Recognition of a phage protein by a nanobody

The site on this phage protein poses a mixed chemical problem. A strand edge offers backbone groups that need hydrogen-bond partners, nonpolar side chains lie beside it, and the neighbouring loops present polar and acidic groups. The binder, a nanobody of 125 residues, must meet all of these with one surface. The structures and every effect on binding described here are computed, not measured.

Target sequence: MLTTVYLILSICNGHSCDFKGLEEFTGSKENAIQVCQIARQDYPASDDIQCYFKTEDSDGVYFDSVDGQYEIIIDKD

Starting binder sequence: DVQLVESGGGLVQPGGSLRLSCAASGFTFTDYLMGWFRQAPGKEREFIGAINGSGRVRYYAISERGRFTISRDNSKNTLYLQMNSLRPEDTAVYYCAAPRSSSIRVPNPDSYTYWGQGTLVTVSS

Predicted starting complex, target first:
């Protein structure tokens, strides 16, 4: 079974924070997580970048961190 | 001057619900991500969740999953936290917060410059 893991940047300024998808990695769950975590190392440590699983339904898009600590919910119109 | 004022705290029974409000002034509210934190006695400040300026993007700590909902009403410059299924371990002072600078880590309290005075929530039978 194939799993996709997303590398997501939180982009913040004095006005707002938004979550931007940088890369995606598809493979076995274990391999997709590992490849995402390796790819994360190519980005500045100061940026809020983390690896997430993505699900989607009619109400929104959901990112759940691979470390199991956080969820991001993005509403659809 | 930036001001954040929490309200709505109080004593509630386990299993109960409570809605907190955070009234904001002194800045353009709709431009800012807002966060909710709590601090129990003797513990570090704990991230609950955050919501971006438009309200379309919400960030939640998984430990509070499904029980707490963050919302905002930009026409009233007010941030909300709806708390359901409350437990004694939810007893804490609840704070709203706003960042000032770019490149913040949303769950990290050090990313937030402006804080309210807090509102006490006590969950006890």
């Amino acid at each position: 079974m194939l799993t996709t893991v997303y590398l997501i940047l939180s982009i913040c300024n004095g006005h707002s924070c938004d979550f931007k998808g940088l890369e995606e990695f598809t493979g076995s769950k274990e391999n997709a997580i590992q490849v995402c975590q390796i790819a994360r190392q190519d980005y500045p440590a100061s940026d809020d970048i983390q690896c997430y699983f993505k699900t989607e339904d009619s109400d929104g898009v959901y990112f759940d961190s691979v470390d199991g600590q956080y969820e991001i919910i993005i509403d659809k119109d | 001057d930036v001001q954040l004022v929490e309200s709505g705290g109080g004593l509630v029974q386990p299993g109960g619900s409570l809605r907190l409000s955070c009234a904001a002034s002194g800045f353009t509210f709709t431009d800012y991500l807002m966060g909710w934190f709590r601090q129990a006695p003797g513990k570090e400040r704990e991230f609950i969740g955050a919501i971006n300026g438009s309200g379309r993007v919400r960030y939640y700590a998984i430990s509070e999953r499904g029980r707490f909902t963050i919302s905002r009403d930009n026409s009233k410059n007010t941030l909300y936290l709806q708390m359901n299924s409350l437990r004694p371990e939810d007893t804490a002072v609840y704070y709203c917060a706003a960042p000032r600078s770019s490149s913040i880590r949303v769950p990290n309290p050090d990313s937030y410059t402006y804080w309210g005075q807090g509102t006490l929530v006590t969950v006890s039978s």

Residues are numbered sequentially along each chain, without an antibody numbering scheme. At the outset, binder Arg56, Arg58, Tyr60 and Ile62, running from CDR2 into the framework, pair backbone to backbone with target Asp75, Ile73, Glu71 and Gln69. CDR1 meets the target around His15, while CDR3 reaches target Cys12, Asn13, Asp48 and Tyr70. Each candidate is made from the best design so far, the incumbent, and compared with it.

1. Y32F in the binder is predicted to be about on par with the incumbent. Tyr32 of CDR1 rests against target Gly14, whereas phenylalanine only grazes target His15. Binder Asp31 and Ile62 also lose their packing against target His15 and Gly68, respectively. The hydroxyl appears dispensable, but the swap is not kept.

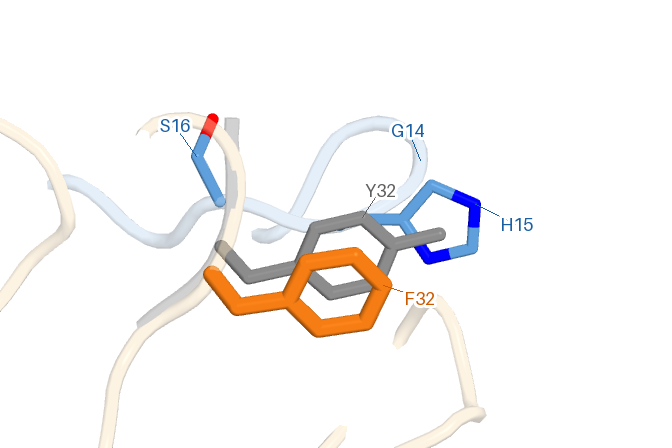
Y32F near target Gly14, His15 and Ser16, with the old side chain gray, the new one orange and target residues blue. These views use one predicted model apiece and draw its polar contacts as dashes; some don't hold up in repeat predictions, and the text doesn't count them.

2. L33A/I104L produces weaker predicted binding. Binder position 33 still contacts target Cys17 as alanine. In CDR3, Ile104 sits against target Cys12, while leucine merely brushes it and target Ser10 and Asp48; binder Arg105 gains contact with target Ser46. Looser nonpolar packing is a plausible cause, though the effects of the two swaps cannot be separated.

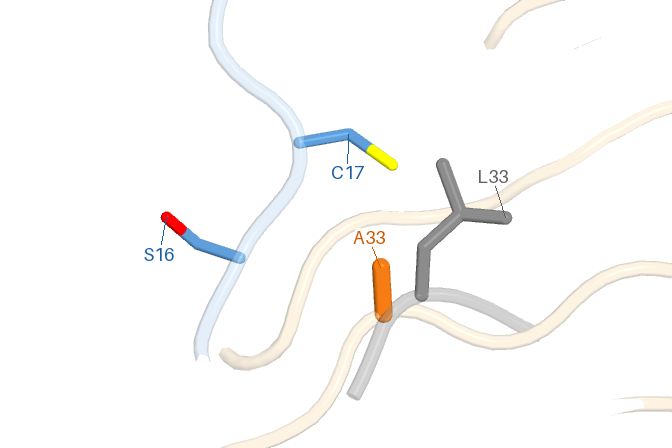
L33A with target Ser16 and Cys17.

3. Under D31L, interaction with the target is expected to be disfavoured. Asp31 of CDR1 lies against target His15 and hydrogen-bonds to it. Leucine preserves the packing but bonds only backbone to backbone, which suggests that a carboxylate suits the imidazole better than a hydrocarbon does in this pose.

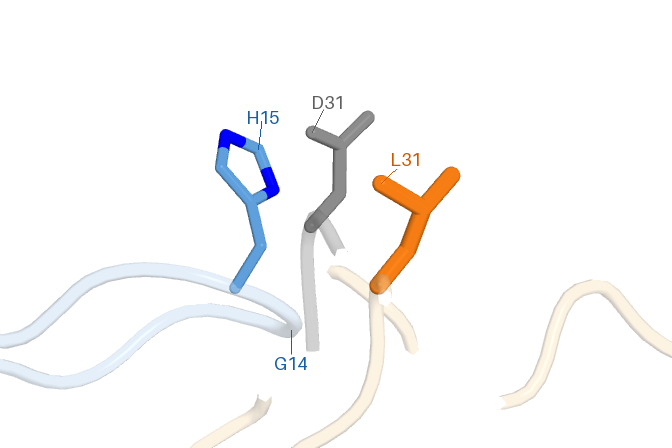
D31L with target Gly14 and His15.

4. With R100L installed, the nanobody is modelled as a roughly equivalent binder. Neither arginine nor leucine at this CDR3 position makes lasting contact with the target, which probably explains why removing the charge matters so little. The incumbent stays.

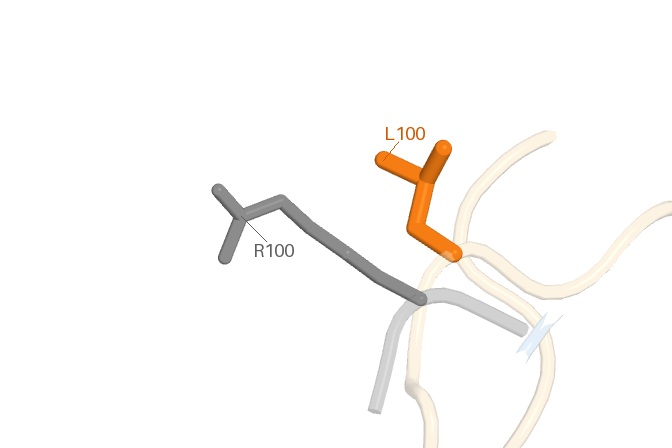
R100L, with no target residue close enough to be drawn.

5. Once V57W/S103M is in the sequence, computed affinity is lower. Tryptophan in CDR2 covers the same target residues as valine, Phe19 and Ile74. Methionine in CDR3 keeps serine's faint contact with target Cys12 and also skims target Ser46. Around target His15, binder Tyr32 and Leu33 gain hydrogen bonds while Asp31 loses its packing. The indole may be too bulky for a place that valine already fills, but neither swap is tested alone.

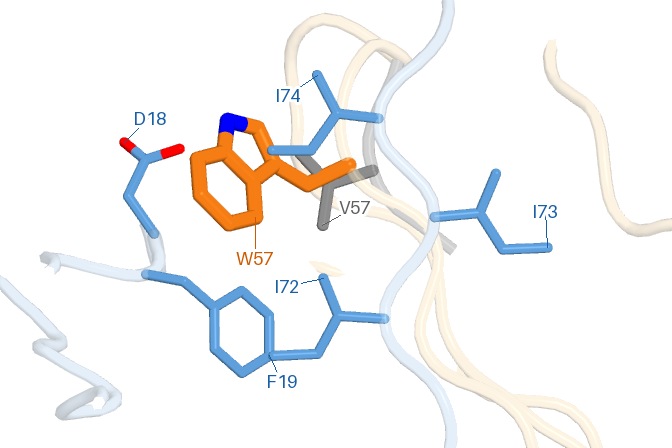
V57W with target Asp18, Phe19, Ile72, Ile73 and Ile74.

6. For R56V, the computed verdict is a loss. Arg56 of CDR2 lies along target Asp77 and forms a salt bridge with it. Valine retains only the backbone bond to target Asp75, and binder Arg105 also slips off target Asp48. Since the backbone pairing survives, the penalty probably reflects the missing reach and positive charge at this acidic end of the target.

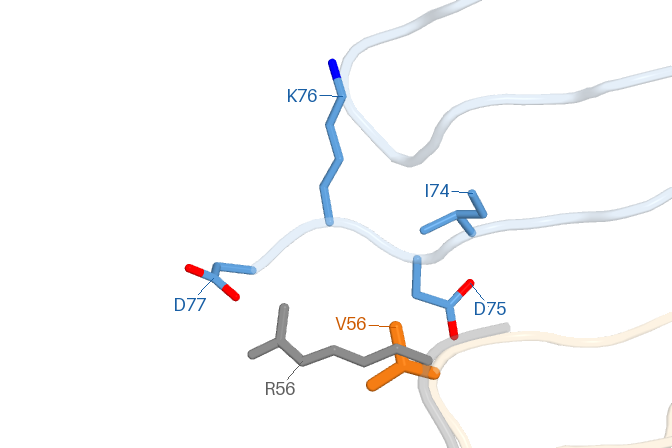
R56V with target Ile74, Asp75, Lys76 and Asp77.

7. D31H/L33N is predicted to make a poorer binder than the incumbent. His31 gives up aspartate's hydrogen bond to target His15 and only skirts that residue and Ser16. Where Leu33 simply leans on target Cys17, Asn33 contacts target Ser16 and Cys17 and hydrogen-bonds to both, as well as to the His15 backbone. Binder Tyr32 gains packing on His15, and Arg105 loses it on target Asp48. The new polar contacts may not repay the cost of shedding water.

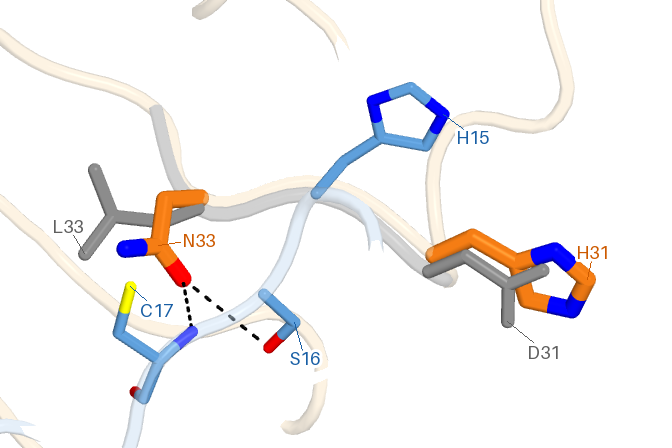
L33N and D31H with target His15, Ser16 and Cys17.

8. What D31I/L33N produces in the model is weaker binding. Ile31 touches target His15 without aspartate's hydrogen bond. Asn33 adds target Cys12 to leucine's contact with Cys17 but this time forms no hydrogen bonds, and binder Ser103 picks up target Ile11. Each replacement of Asp31 so far forfeits its side-chain bond, a plausible common cause, although Asn33 may contribute.

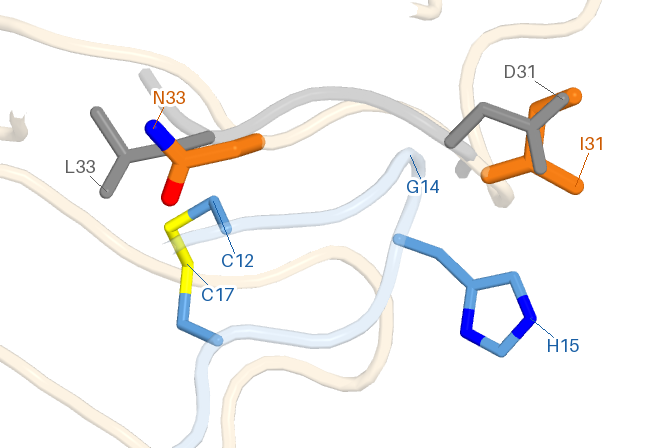
L33N and D31I with target Cys12, Gly14, His15 and Cys17.

9. Under P99A/R100G, the predicted interaction is essentially unaffected. Neither original CDR3 residue holds the target steadily, and of the replacements only Gly100 comes near it, at Asn13. Binder Leu33 gains a backbone bond and packing with target Gly14, and Ile104 reaches target Asn13, while Asp31 and Arg105 lose packing on target His15 and Asp48. These shifts may cancel, and the swaps are not retained.

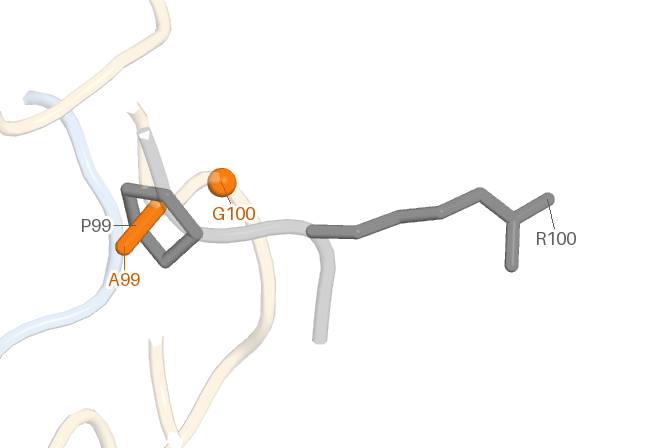
R100G and P99A, with the old binder laid onto the new pose and no target residue close enough to be drawn.

10. With N52Y installed, the nanobody is expected to be an inferior binder. Asn52 of CDR2 scarcely reaches target Cys17, whereas tyrosine spreads over target Cys17, Asp18 and Phe19 and hydrogen-bonds to Ser10. Binder Tyr32 also gains contact with target His15, and Tyr59 a hydrogen bond to target Gln50. These added contacts do not explain the result; fitting the large ring may carry a cost of its own.

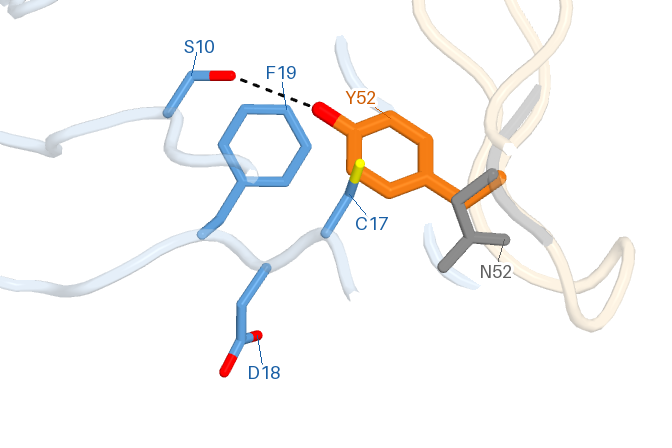
N52Y with target Ser10, Cys17, Asp18 and Phe19.

11. Once R58G/S102H is present, predicted affinity falls. Glycine keeps the backbone bond to target Ile73 but loses Arg58's salt bridge to target Asp75. In CDR3, histidine exchanges serine's packing against target Asn13 for a backbone bond. The lost ion pair and glycine's flexibility within a paired strand are likely causes, though the histidine may share responsibility.

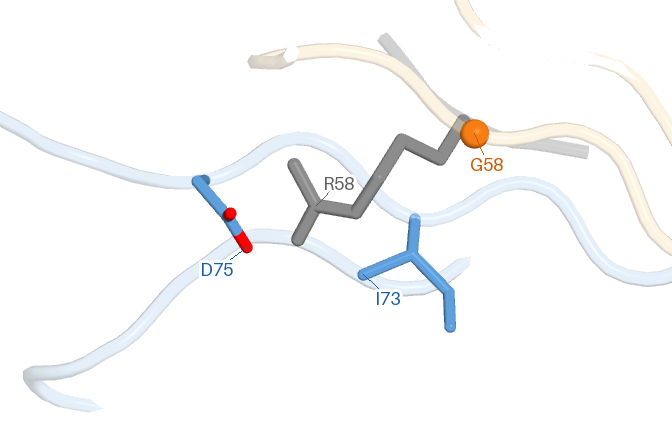
R58G with target Ile73 and Asp75.

12. The modelled verdict on V106Y is a loss. Val106 of CDR3 lightly touches target Cys12 and Asp48. Tyrosine extends toward target Ser10, Tyr52, Tyr70 and Ile72 without settling against any of them, so it seems to add bulk without a close fit.

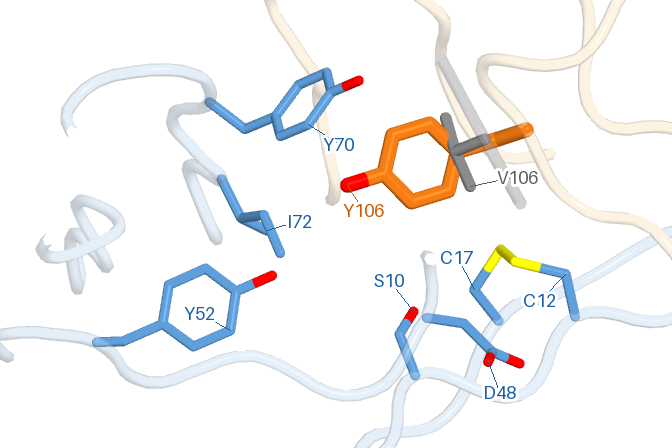
V106Y with target Ser10, Cys12, Cys17, Asp48, Tyr52, Tyr70 and Ile72.

13. N52S/R105H is predicted to make a better binder than the incumbent, and takes its place. Position 52 trades a glancing contact with target Cys17 for one with His15, and His105 touches target Asp48 more lightly than arginine does. Binder Leu33 and Gly53 gain backbone bonds to target Gly14 and His15, respectively, while Asp31 loses its packing on His15. A small residue at 52 may let the backbones approach, consistent with tyrosine's poor showing, but the credit belongs to the pair.

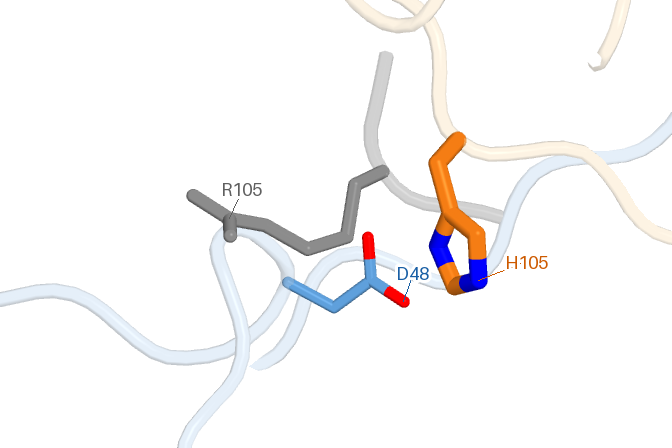
R105H with target Asp48.

14. S101D produces tighter predicted binding and is carried forward. Serine and aspartate at this CDR3 position make the same backbone bond to target Gly14, so the contacts leave the gain unexplained. An effect on the conformation of the loop is one possibility.

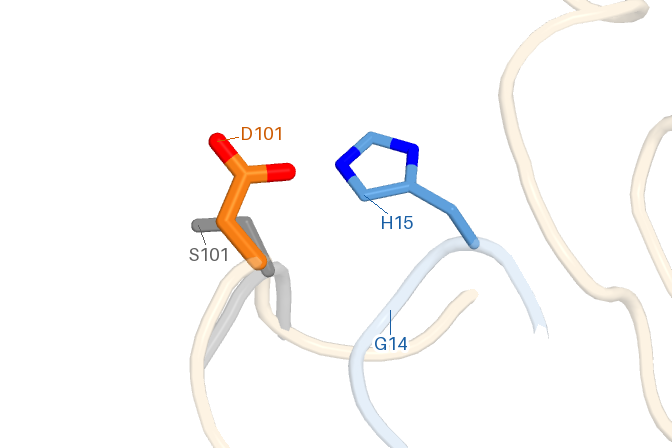
S101D with target Gly14 and His15.

15. Under Y59K, the computed interaction is disfavoured, and the incumbent stays. Tyr59 of CDR2 lies against target Tyr70 and Ile72, as does lysine. However, binder Asp101 loses its backbone bond to target Gly14, and Ile104 its contact with target Asn13. A rigid ring probably suits this largely nonpolar patch better than a flexible, charged chain, and may help to position CDR3.

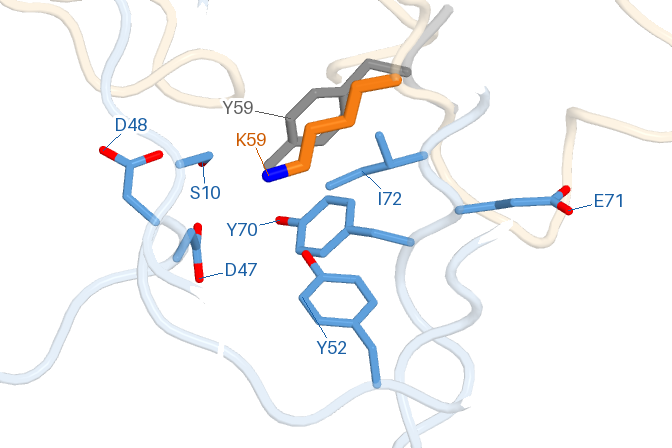
Y59K with target Ser10, Asp47, Asp48, Tyr52, Tyr70, Glu71 and Ile72.

16. With G55K installed, the nanobody is modelled as a superior binder and becomes the incumbent. Lysine in CDR2, like glycine, makes only marginal contact with target Asp75. Elsewhere, binder Val57 and His105 gain packing on target Cys17 and Gln50, and Asp31's bond to target His15 becomes backbone to backbone. Binder Tyr32 and Phe47 lose packing on target His15 and Tyr70. Attraction to the target's acidic end or a small shift in pose may be responsible, although the lysine forms no salt bridge.

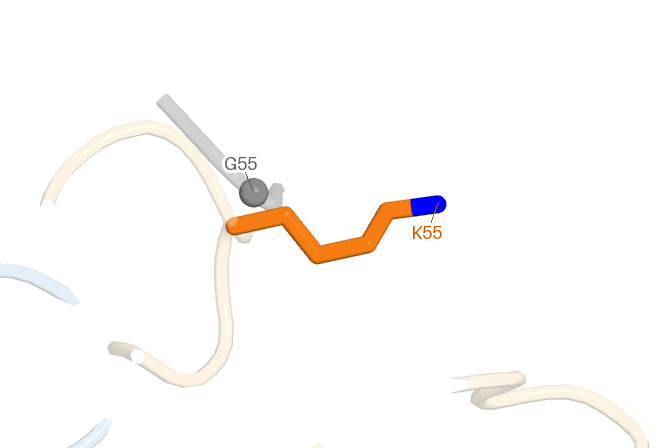
G55K, with no target residue close enough to be drawn.

The best design overall carries N52S/G55K/S101D/R105H and is predicted to bind far better than the starting design, with a confidently modelled interface.

Final binder sequence: DVQLVESGGGLVQPGGSLRLSCAASGFTFTDYLMGWFRQAPGKEREFIGAISGSKRVRYYAISERGRFTISRDNSKNTLYLQMNSLRPEDTAVYYCAAPRDSSIHVPNPDSYTYWGQGTLVTVSS

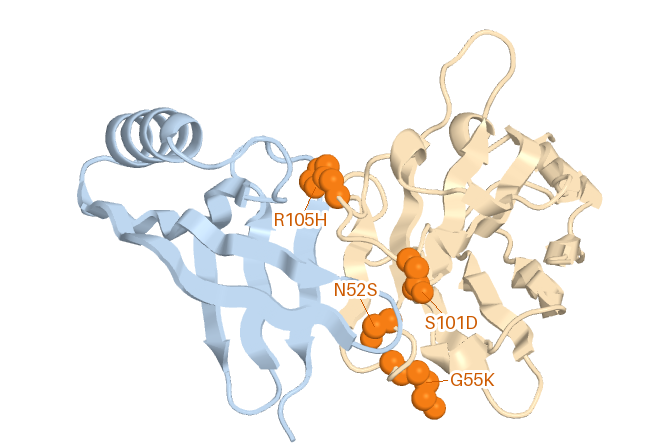
The whole final complex, with the target pale blue, the binder pale orange and the side chains that differ from the start as orange spheres.

The predictions favour a binder that pairs its backbone with the target's edge from Gln69 to Asp75, through positions 56, 58, 60 and 62. Along this stretch they favour arginines at 56 and, less directly tested, 58, to meet target Asp77 and Asp75. They also favour an aromatic ring at 59 over target Tyr70 and Ile72, while a compact valine at 57 suffices for target Cys17, Phe19 and Ile74.

In the best model, the target's Gly14 and His15 are held mainly by the backbone of binder residues 30, 31, 33, 53 and 54. Nonpolar Leu33, Ile104 and Val106 gather around target Cys12, and Pro107 rests on target Tyr70. His105, favoured together with a small serine at 52, hydrogen-bonds to target Asp48. Binder Lys55 and Asp101 each improve predicted binding without a new contact of their own, whereas positions 32, 99 and 100 tolerate the swaps tried.

The predictions discourage replacing binder Asp31 with a hydrocarbon side chain, removing the salt bridges, and placing large aromatic rings at 52, 106 and possibly 57. On this surface, a side chain that reaches more of the target does not necessarily fit it better.